# A minibinder for a Verrucomicrobiota cyclic nucleotide-binding protein

The target is a cyclic nucleotide-binding protein from Verrucomicrobiota: MSPQPPFIPIFEGLDKEILDYLWKQVEKMEVPAGTVIVREGEPGNRLFLMGSGFVRVCKRFDQPDEVELAGLTEGDFFGEMCILETLPRAATVQAVTEATLYSMSSALFFNLQENYPAQYTILVLNIARDLSRRLRALDERFTALHQ

The starting design is a 94-residue minibinder: MKVKLQNNILKLSLKDVRAFLREPPYRGEGILAVLSKDKEKAKKIFERFKEEVEKKGLSKPFQKKNGLYFPRNEKEAKKRREILIKVFKEVMNE

Predicted starting complex, target first:
Amino acid sequence: MSPQPPFIPIFEGLDKEILDYLWKQVEKMEVPAGTVIVREGEPGNRLFLMGSGFVRVCKRFDQPDEVELAGLTEGDFFGEMCILETLPRAATVQAVTEATLYSMSSALFFNLQENYPAQYTILVLNIARDLSRRLRALDERFTALHQ
Amino acid sequence: MKVKLQNNILKLSLKDVRAFLREPPYRGEGILAVLSKDKEKAKKIFERFKEEVEKKGLSKPFQKKNGLYFPRNEKEAKKRREILIKVFKEVMNE
């Protein structure tokens, strides 16, 4: 367990028992700068929580028409689409700096849903709220480009 | 030099040096990060970027192990991008 709890907004409102369970089940990863954490088009079954560092999300990685979609830092998460949908990884995620990550398996999500549905609901709502904020920020940027 | 600005990330590339300036879209801190095999170039980019930002009276950046961080301030974002473009060109031309 980390000596200091990382900032994980999607865990807000969960019971202490559930937090203890989740922290016992997540896999901690420390990756060097330049590491490709997930690749567009590959299968995946883990959601990643940013503990520290900076990762970039892009499509057509390392190709001439590469597109930057987002930059993620402490408190952000990625890889949720494989958990919420049955589709392959939608984008490539690369560590730009050294990064600390915590990953949650799809099995962990299903176990939480089955055994602690009220807590699972809180977790899913927190994820949905963050995604809603991301979408709103994109809408505001799009509106600013057309002013 | 390649310059791309997409989704609040400015990416500058020349040779093996990649600089990324991320402006936070709705929460959190902004960051300047550099991927390079040339540690001296990366250090110069950080130092000169910090100097120029402070000289122009923008929010002071602070160093963490993983990069140079700054508070979110949308009014400063364009100026920080202009500063990085200038600094990157200068350092890479030395």
């Amino acid at each position: 367990m980390s000596p200091q709890p990382p900032f994980i907004p999607i865990f807000e409102g969960l019971d202490k028992e559930i937090l203890d369970y989740l922290w016992k089940q997540v896999e901690k990863m420390e990756v060097p700068a330049g590491t490709v954490i997930v690749r567009e088009g590959e299968p995946g079954n883990r959601l990643f929580l940013m503990g520290s560092g900076f990762v970039r999300v892009c499509k057509r990685f390392d190709q001439p028409d590469e597109v930057e979609l987002a930059g993620l830092t402490e408190g952000d998460f990625f890889g949720e689409m494989c958990i919420l949908e049955t589709l392959p990884r939608a984008a490539t995620v690369q560590a730009v700096t050294e990064a600390t990550l915590y990953s949650m398996s799809s099995a962990l999500f299903f176990n939480l849903q089955e055994n602690y549905p009220a807590q699972y609901t809180i977790l899913v709502l927190n994820i949905a709220r963050d995604l809603s904020r991301r979408l709103r920020a994109l809408d505001e940027r799009f509106t600013a480009l057309h002013q | 030099m390649k310059v791309k600005l997409q989704n609040n990330i400015l990416k500058l590339s020349l040779k093996d040096v990649r600089a990324f300036l991320r402006e936070p879209p709705y929460r959190g801190e902004g960051i300047l990060a550099v991927l390079s095999k040339d540690k001296e170039k990366a250090k110069k980019i950080f130092e000169r970027f910090k100097e120029e930002v402070e000289k122009k009276g923008l929010s002071k950046p602070f160093q963490k192990k993983n990069g140079l961080y700054f508070p979110r301030n949308e009014k400063e974002a364009k100026k920080r991008r202009e500063i990085l473009i200038k600094v990157f060109k200068e350092v890479m031309n030395e």

The site on the target includes an exposed stretch of backbone around the acidic E66 and E68, a hydrophobic patch around F54 and V96, and a helix bearing D130, R133, R134 and R141, with D76 nearby. All structures and binding effects here are computed from modelled interfaces, not measured. Each variant is made from and compared with the template, the best design so far, and edits always refer to the binder.

## The hydrophobic patch and its borders

The first variant is R22Q+P25L+E82K. Binder R22 lies against target F54 and G71, hydrogen-bonds to the G71 backbone and forms a salt bridge with D76. Binder P25 grazes target A137, and E82 has no lasting contact. This variant is predicted to bind far worse. It yields no reliable bound arrangement, so the contacts cannot tell us which edit is responsible.

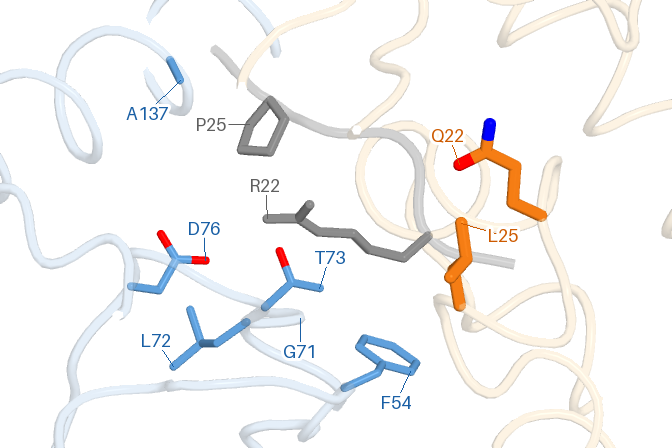
R22Q+P25L is overlaid on the template's pose, with old side chains gray, new ones orange, and target residues, including F54, G71, D76 and A137, blue. Each close-up shows one of several predicted models, with close polar atoms joined by dashes; some don't hold up in repeat predictions, and the text doesn't count them.

In P25L+I31V+F62E, the same proline is replaced along with I31, which rests on target F54, and F62, which has no steady partner on the target. Predicted binding is far better, and this becomes the template. Binder L25 reaches target L138, V31 still meets F54, and E62 makes no regular contact. The binder's R22 also gains a hydrogen bond to target T73. The new hydrophobic contact with the helix plausibly helps, but no edit is isolated, and P25L was also in the previous variant.

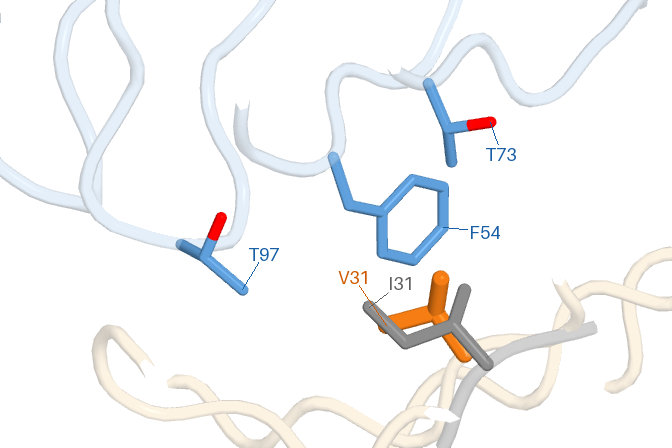
I31V is shown beside target F54, T73 and T97.

K11Q+F20K+L35A alters three strand residues. Binder K11 forms salt bridges with target E66 and E68, F20 lies against F54, R56 and V96, and L35 meets the target's A33 and V96. The result is predicted to bind far worse, with no dependable model of the complex. Removing a complementary charge while giving up two hydrophobic side chains is a likely cause.

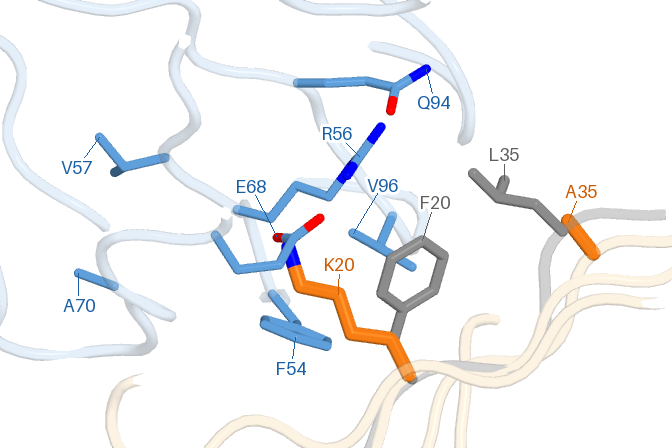
F20K+L35A is overlaid on the template's pose near target F54, R56 and V96.

N8G+R22H+N66S replaces N8, which hydrogen-bonds to target R141, and N66, which brushes T97 and E98. It also replaces the arginine that engages target F54, G71, T73 and D76. Predicted binding is about the same, so the template stays. Binder H22 keeps contact with target F54 and G71 without the polar bonds, G8 nearly loses R141, and S66 hydrogen-bonds to the E98 backbone. Either the lost bonds matter little or the new one offsets them.

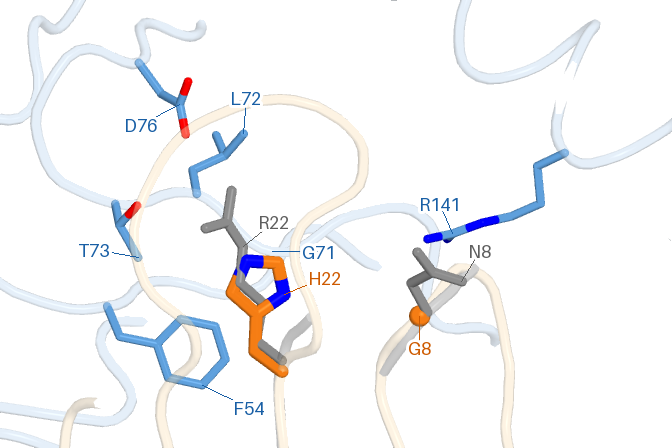
R22H+N8G is shown with target F54, G71, T73, D76 and R141.

I9F+F20Y+Y26W enlarges three side chains. Binder I9 sits over target A70 and G71, F20 covers the hydrophobic patch, and Y26 hydrogen-bonds to D130 while lying along R133, R134 and A137. This combination is predicted to bind far worse. Binder F9 touches more of the target and Y20 bonds to R56, but W26 lacks the D130 hydrogen bond, and binder Q6 and N7 lose theirs to the E68 backbone. The extra bulk may push the binder off the target's strand.

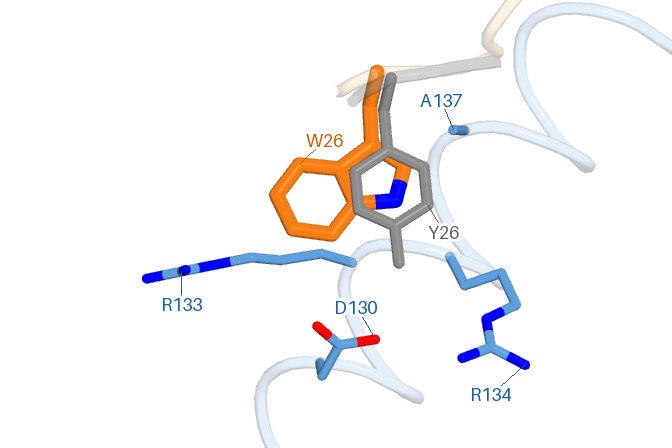
Y26W is shown against target D130, R133, R134 and A137.

## The charged contacts and the rim

In K4N+R27K+Y69D, the original K4 hydrogen-bonds to the backbone of target E66. Binder R27 bridges target D76 and D130 and bonds to the G75 backbone, while Y69 skims G53, F54 and T97. The prediction is for far worse binding, and the binder cannot be placed with confidence. Lysine may be unable to span two carboxylates as arginine's broad guanidinium group does, though the other edits could also be responsible.

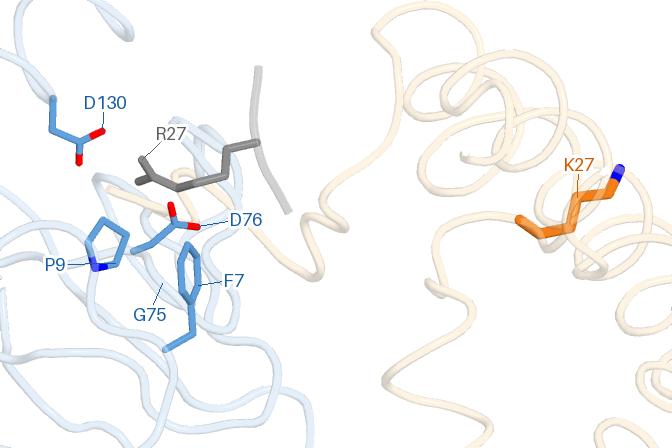
R27K is overlaid on the template's pose near target G75, D76 and D130.

E29R+L35V+Y69F changes E29, in slight contact with target T73, together with L35 on the target's A33 and V96 and the lightly engaged Y69. It too is predicted to bind far worse. Binder R29 gains a salt bridge to target E74 and F69 settles against T73, but V35 no longer reaches the target's A33. Other salt bridges appear at the rim, while binder K11 loses its bridge to target E66 and R22 its bond to T73. The new charge pairs may be a poor exchange for the original fit.

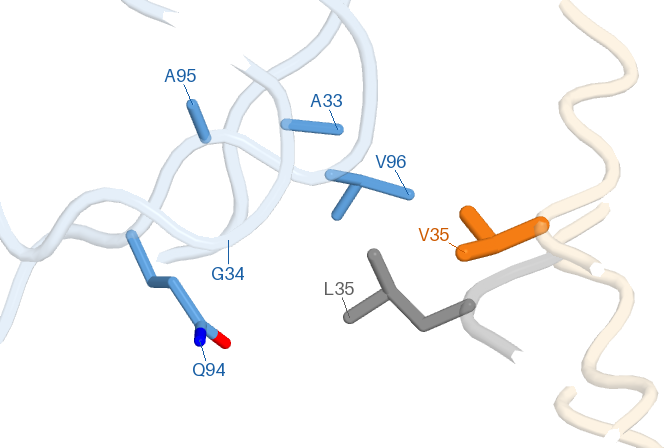
L35V is shown near target A33, G34 and V96.

K11R+L25Y+E29V edits the lysine paired with target E66 and E68, the leucine on L138 and the glutamate near T73. Far worse binding is predicted, and no trustworthy complex emerges. Arginine preserves the charge, so the larger side chains at binder positions 11 and 25 may fit poorly, but there are no contacts to confirm this.

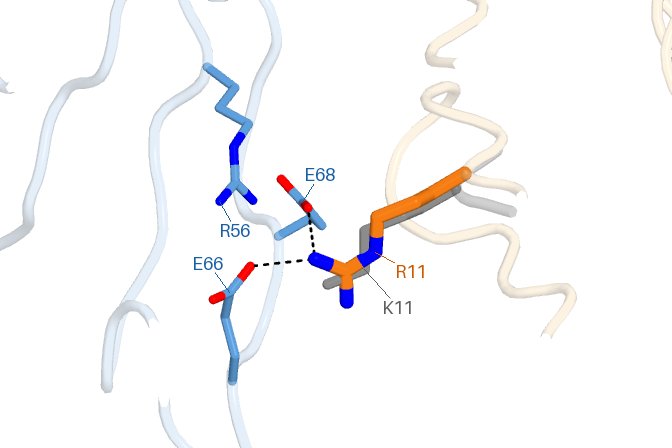
K11R is shown with target R56, E66 and E68.

R22Q+E29P removes the arginine that contacts target F54, G71, T73 and D76, and the glutamate that skirts T73. The variant is predicted to bind better and becomes the template. Binder Q22 still lies against target F54 and G71 and keeps the G71 backbone bond, while P29 remains marginal. The salt bridge from position 22 thus appears dispensable, and proline may help by stiffening the loop. Since the template now holds both R22Q and P25L, the first variant's result probably reflects E82K or that particular combination.

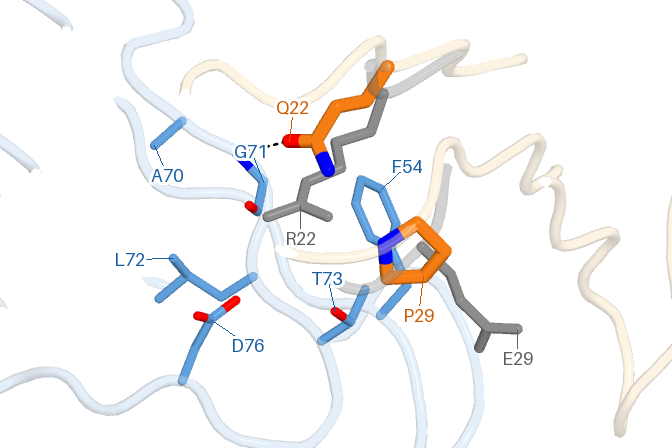
R22Q+E29P is shown beside target F54, G71, T73 and D76.

## The strand edge and its neighbours

N8G+E23D replaces the asparagine bonded to target R141 and shortens a loop glutamate with no persistent target contact. This pair is predicted to bind far worse, leaving the bound geometry uncertain. N8G was tolerated earlier, which points toward E23D and a possible effect on loop shape. However, both the template and the companion edits differed then.

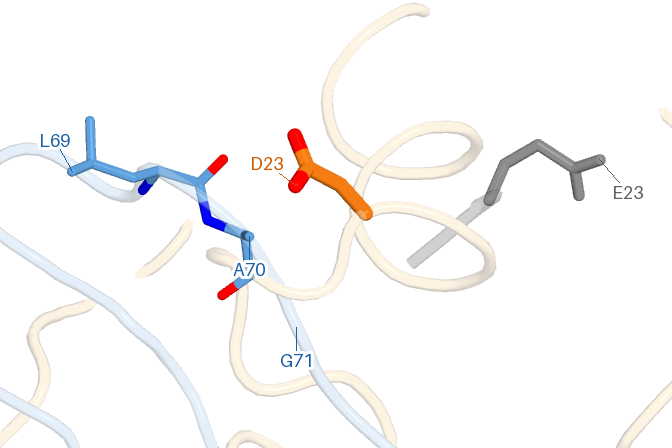
E23D is overlaid on the template's pose near target L69, A70 and G71.

In N7D+N8Q+L25V, the original N7 bonds to the backbone of target E68 and touches L69, N8 bonds to R141, and L25 meets L138. Predicted binding is far worse, with no well-defined placement of the binder. An aspartate beside the acidic strand may be repelled, and valine may be too short to reach the helix.

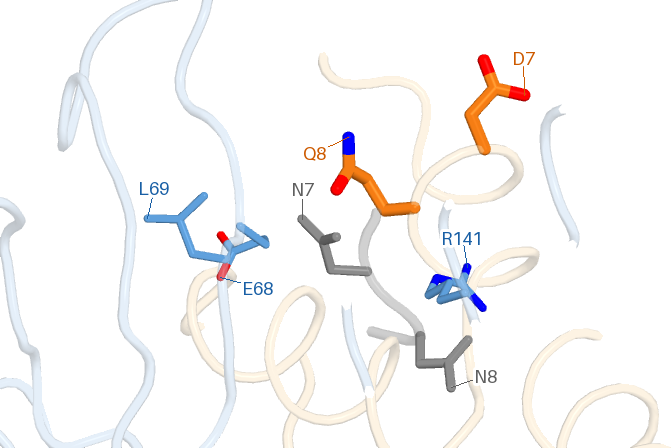
N7D+N8Q is overlaid on the template's pose near target E68, L69 and R141.

Q6S+F20L+N66E shortens Q6, which touches target V67 and bonds to the E68 backbone. It also replaces F20, now against target R56, E68 and V96, and N66, at the fringe of T97. The variant is predicted to bind far worse and gives no credible complex. Serine may lack the reach for the backbone bond, and leucine lacks a flat aromatic face, but neither explanation is tested alone.

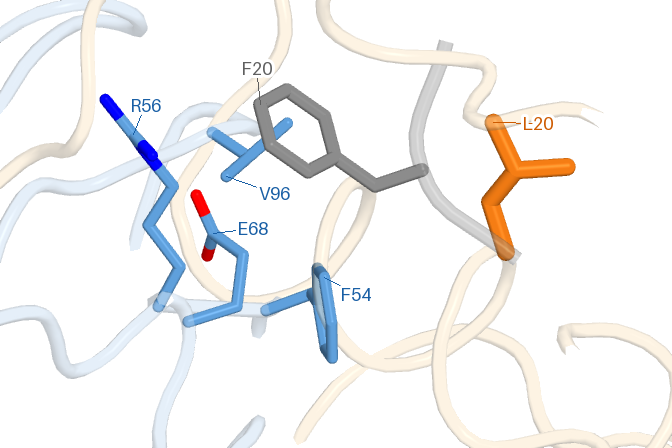
F20L is overlaid on the template's pose among target F54, R56, E68 and V96.

## The helix and the outer loops

Q22V+Y26D+N66R changes the glutamine on target F54 and G71, the tyrosine now bonded to D130 and R134, and the asparagine near T97. It is predicted to bind worse. Binder V22 retains only target F54, D26 retains only A137, and R66 stays peripheral. Binder K11 also loses its salt bridge to target E68. Reduced coverage of the helix and the missing polar bonds probably contribute.

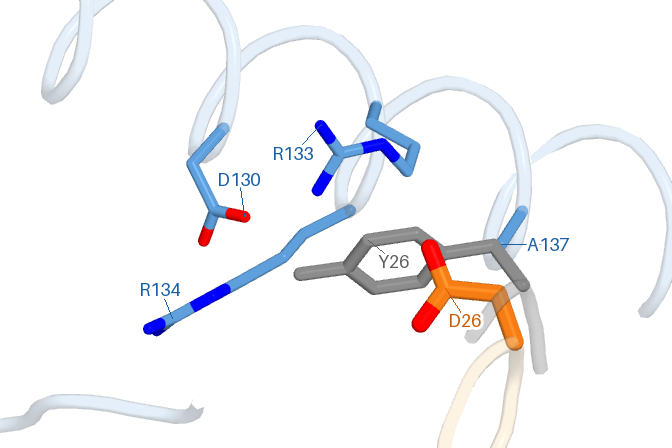
Y26D is shown against target D130, R133, R134 and A137.

V34I+N66G+Y69W involves residues with only glancing contacts: binder V34 with target V96, N66 with T97, and Y69 with G53, F54 and T73. Better binding is predicted, and all three edits enter the template. Binder W69 now rests against target G53 and T97, while I34 and G66 remain marginal. Binder P29, L35 and K65 gain contact with target T73, V96 and S52, respectively. The broad indole ring plausibly fills space beside the target's glycine, although the credit cannot be separated from the other edits.

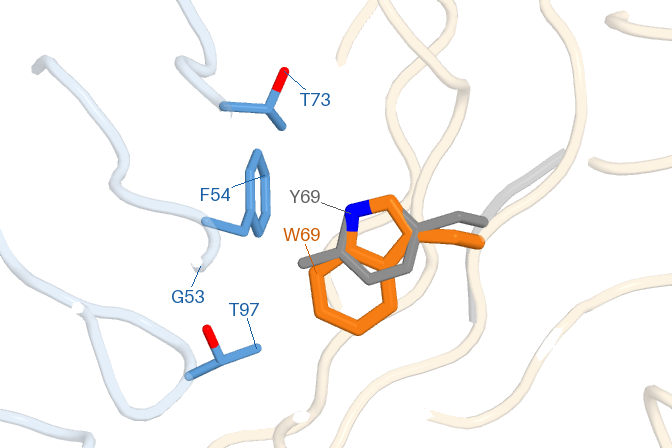
Y69W is shown beside target G53, F54, T73 and T97.

N8Q+L25A+Y26F alters the binder's contacts along the helix: N8 with target R141, L25 with L138, and Y26 with D130, R133, R134 and A137. This variant is predicted to bind far worse, and its position on the target is unresolved. Phenylalanine lacks the hydroxyl that bonds to target D130, and alanine offers little hydrophobic surface, so both are reasonable suspects.

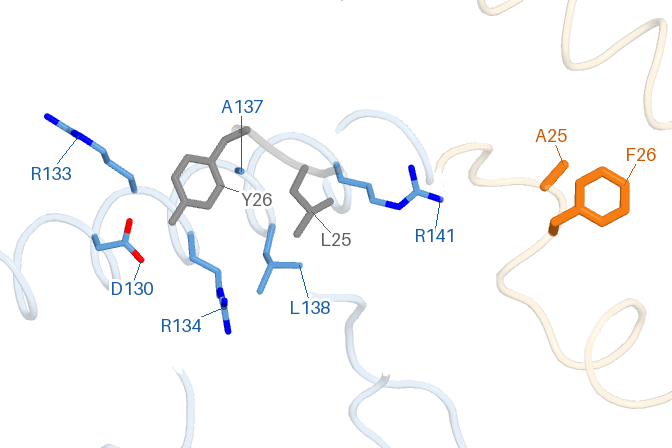
Y26F+L25A is overlaid on the template's pose near target D130, R134, A137 and L138.

Q6R+Y26R+K65P replaces the glutamine on target V67 and E68, the tyrosine on the helix, and K65, which bonds to target S52 and touches E98. The prediction is again for far worse binding. Binder R26 forms salt bridges with target D76 and D130 but lies close to the positive R134. Binder R6 loses the E68 backbone bond, and P65 loses S52. Repulsion and lost hydrogen bonds may outweigh the added salt bridges.

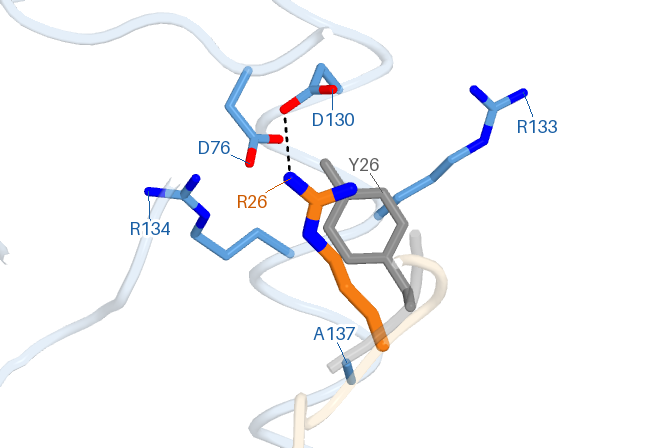
Y26R is shown with target D76, D130, R133, R134 and A137.

## The whole interface

The best design carries R22Q+P25L+E29P+I31V+V34I+F62E+N66G+Y69W. Its interface is modelled with confidence, and it is predicted to bind far better than the start. Its sequence is: MKVKLQNNILKLSLKDVRAFLQEPLYRGPGVLAILSKDKEKAKKIFERFKEEVEKKGLSKPEQKKGGLWFPRNEKEAKKRREILIKVFKEVMNE

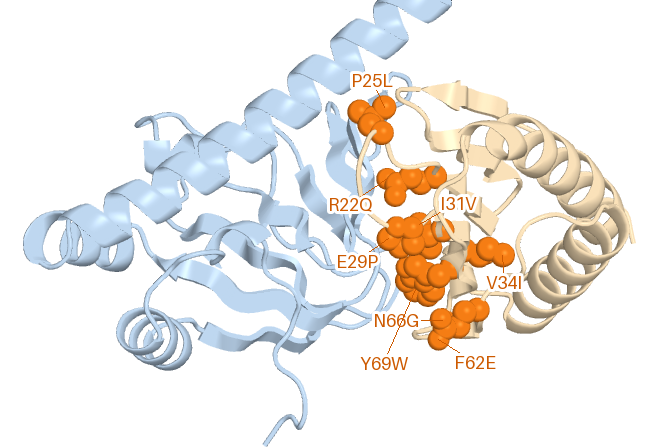
The final complex shows the target in pale blue and the binder in pale orange, with side chains that differ from the start as orange spheres.

Along the target's E66 to L69 stretch, the predictions favor backbone hydrogen bonds from binder K4, Q6 and N7, with K11 pairing with the glutamates. Over the target's hydrophobic patch and its borders, they favor nonpolar binder residues: I9, F20, V31, A33 and L35, with W69 at the rim. Binder position 22 needs no charge, and glutamine serves there alongside a proline at 29.

At the target's helix, the predictions favor binder L25 against L138, the ring and hydroxyl of Y26 beside D130, and R27 between D76 and D130. They disfavor variants that replace Y26, trim F20 or L35, add bulk at several central positions, or trade established hydrogen bonds for new salt bridges. Because the edits come in groups, these preferences are inferred from combinations and remain unproven for any single residue.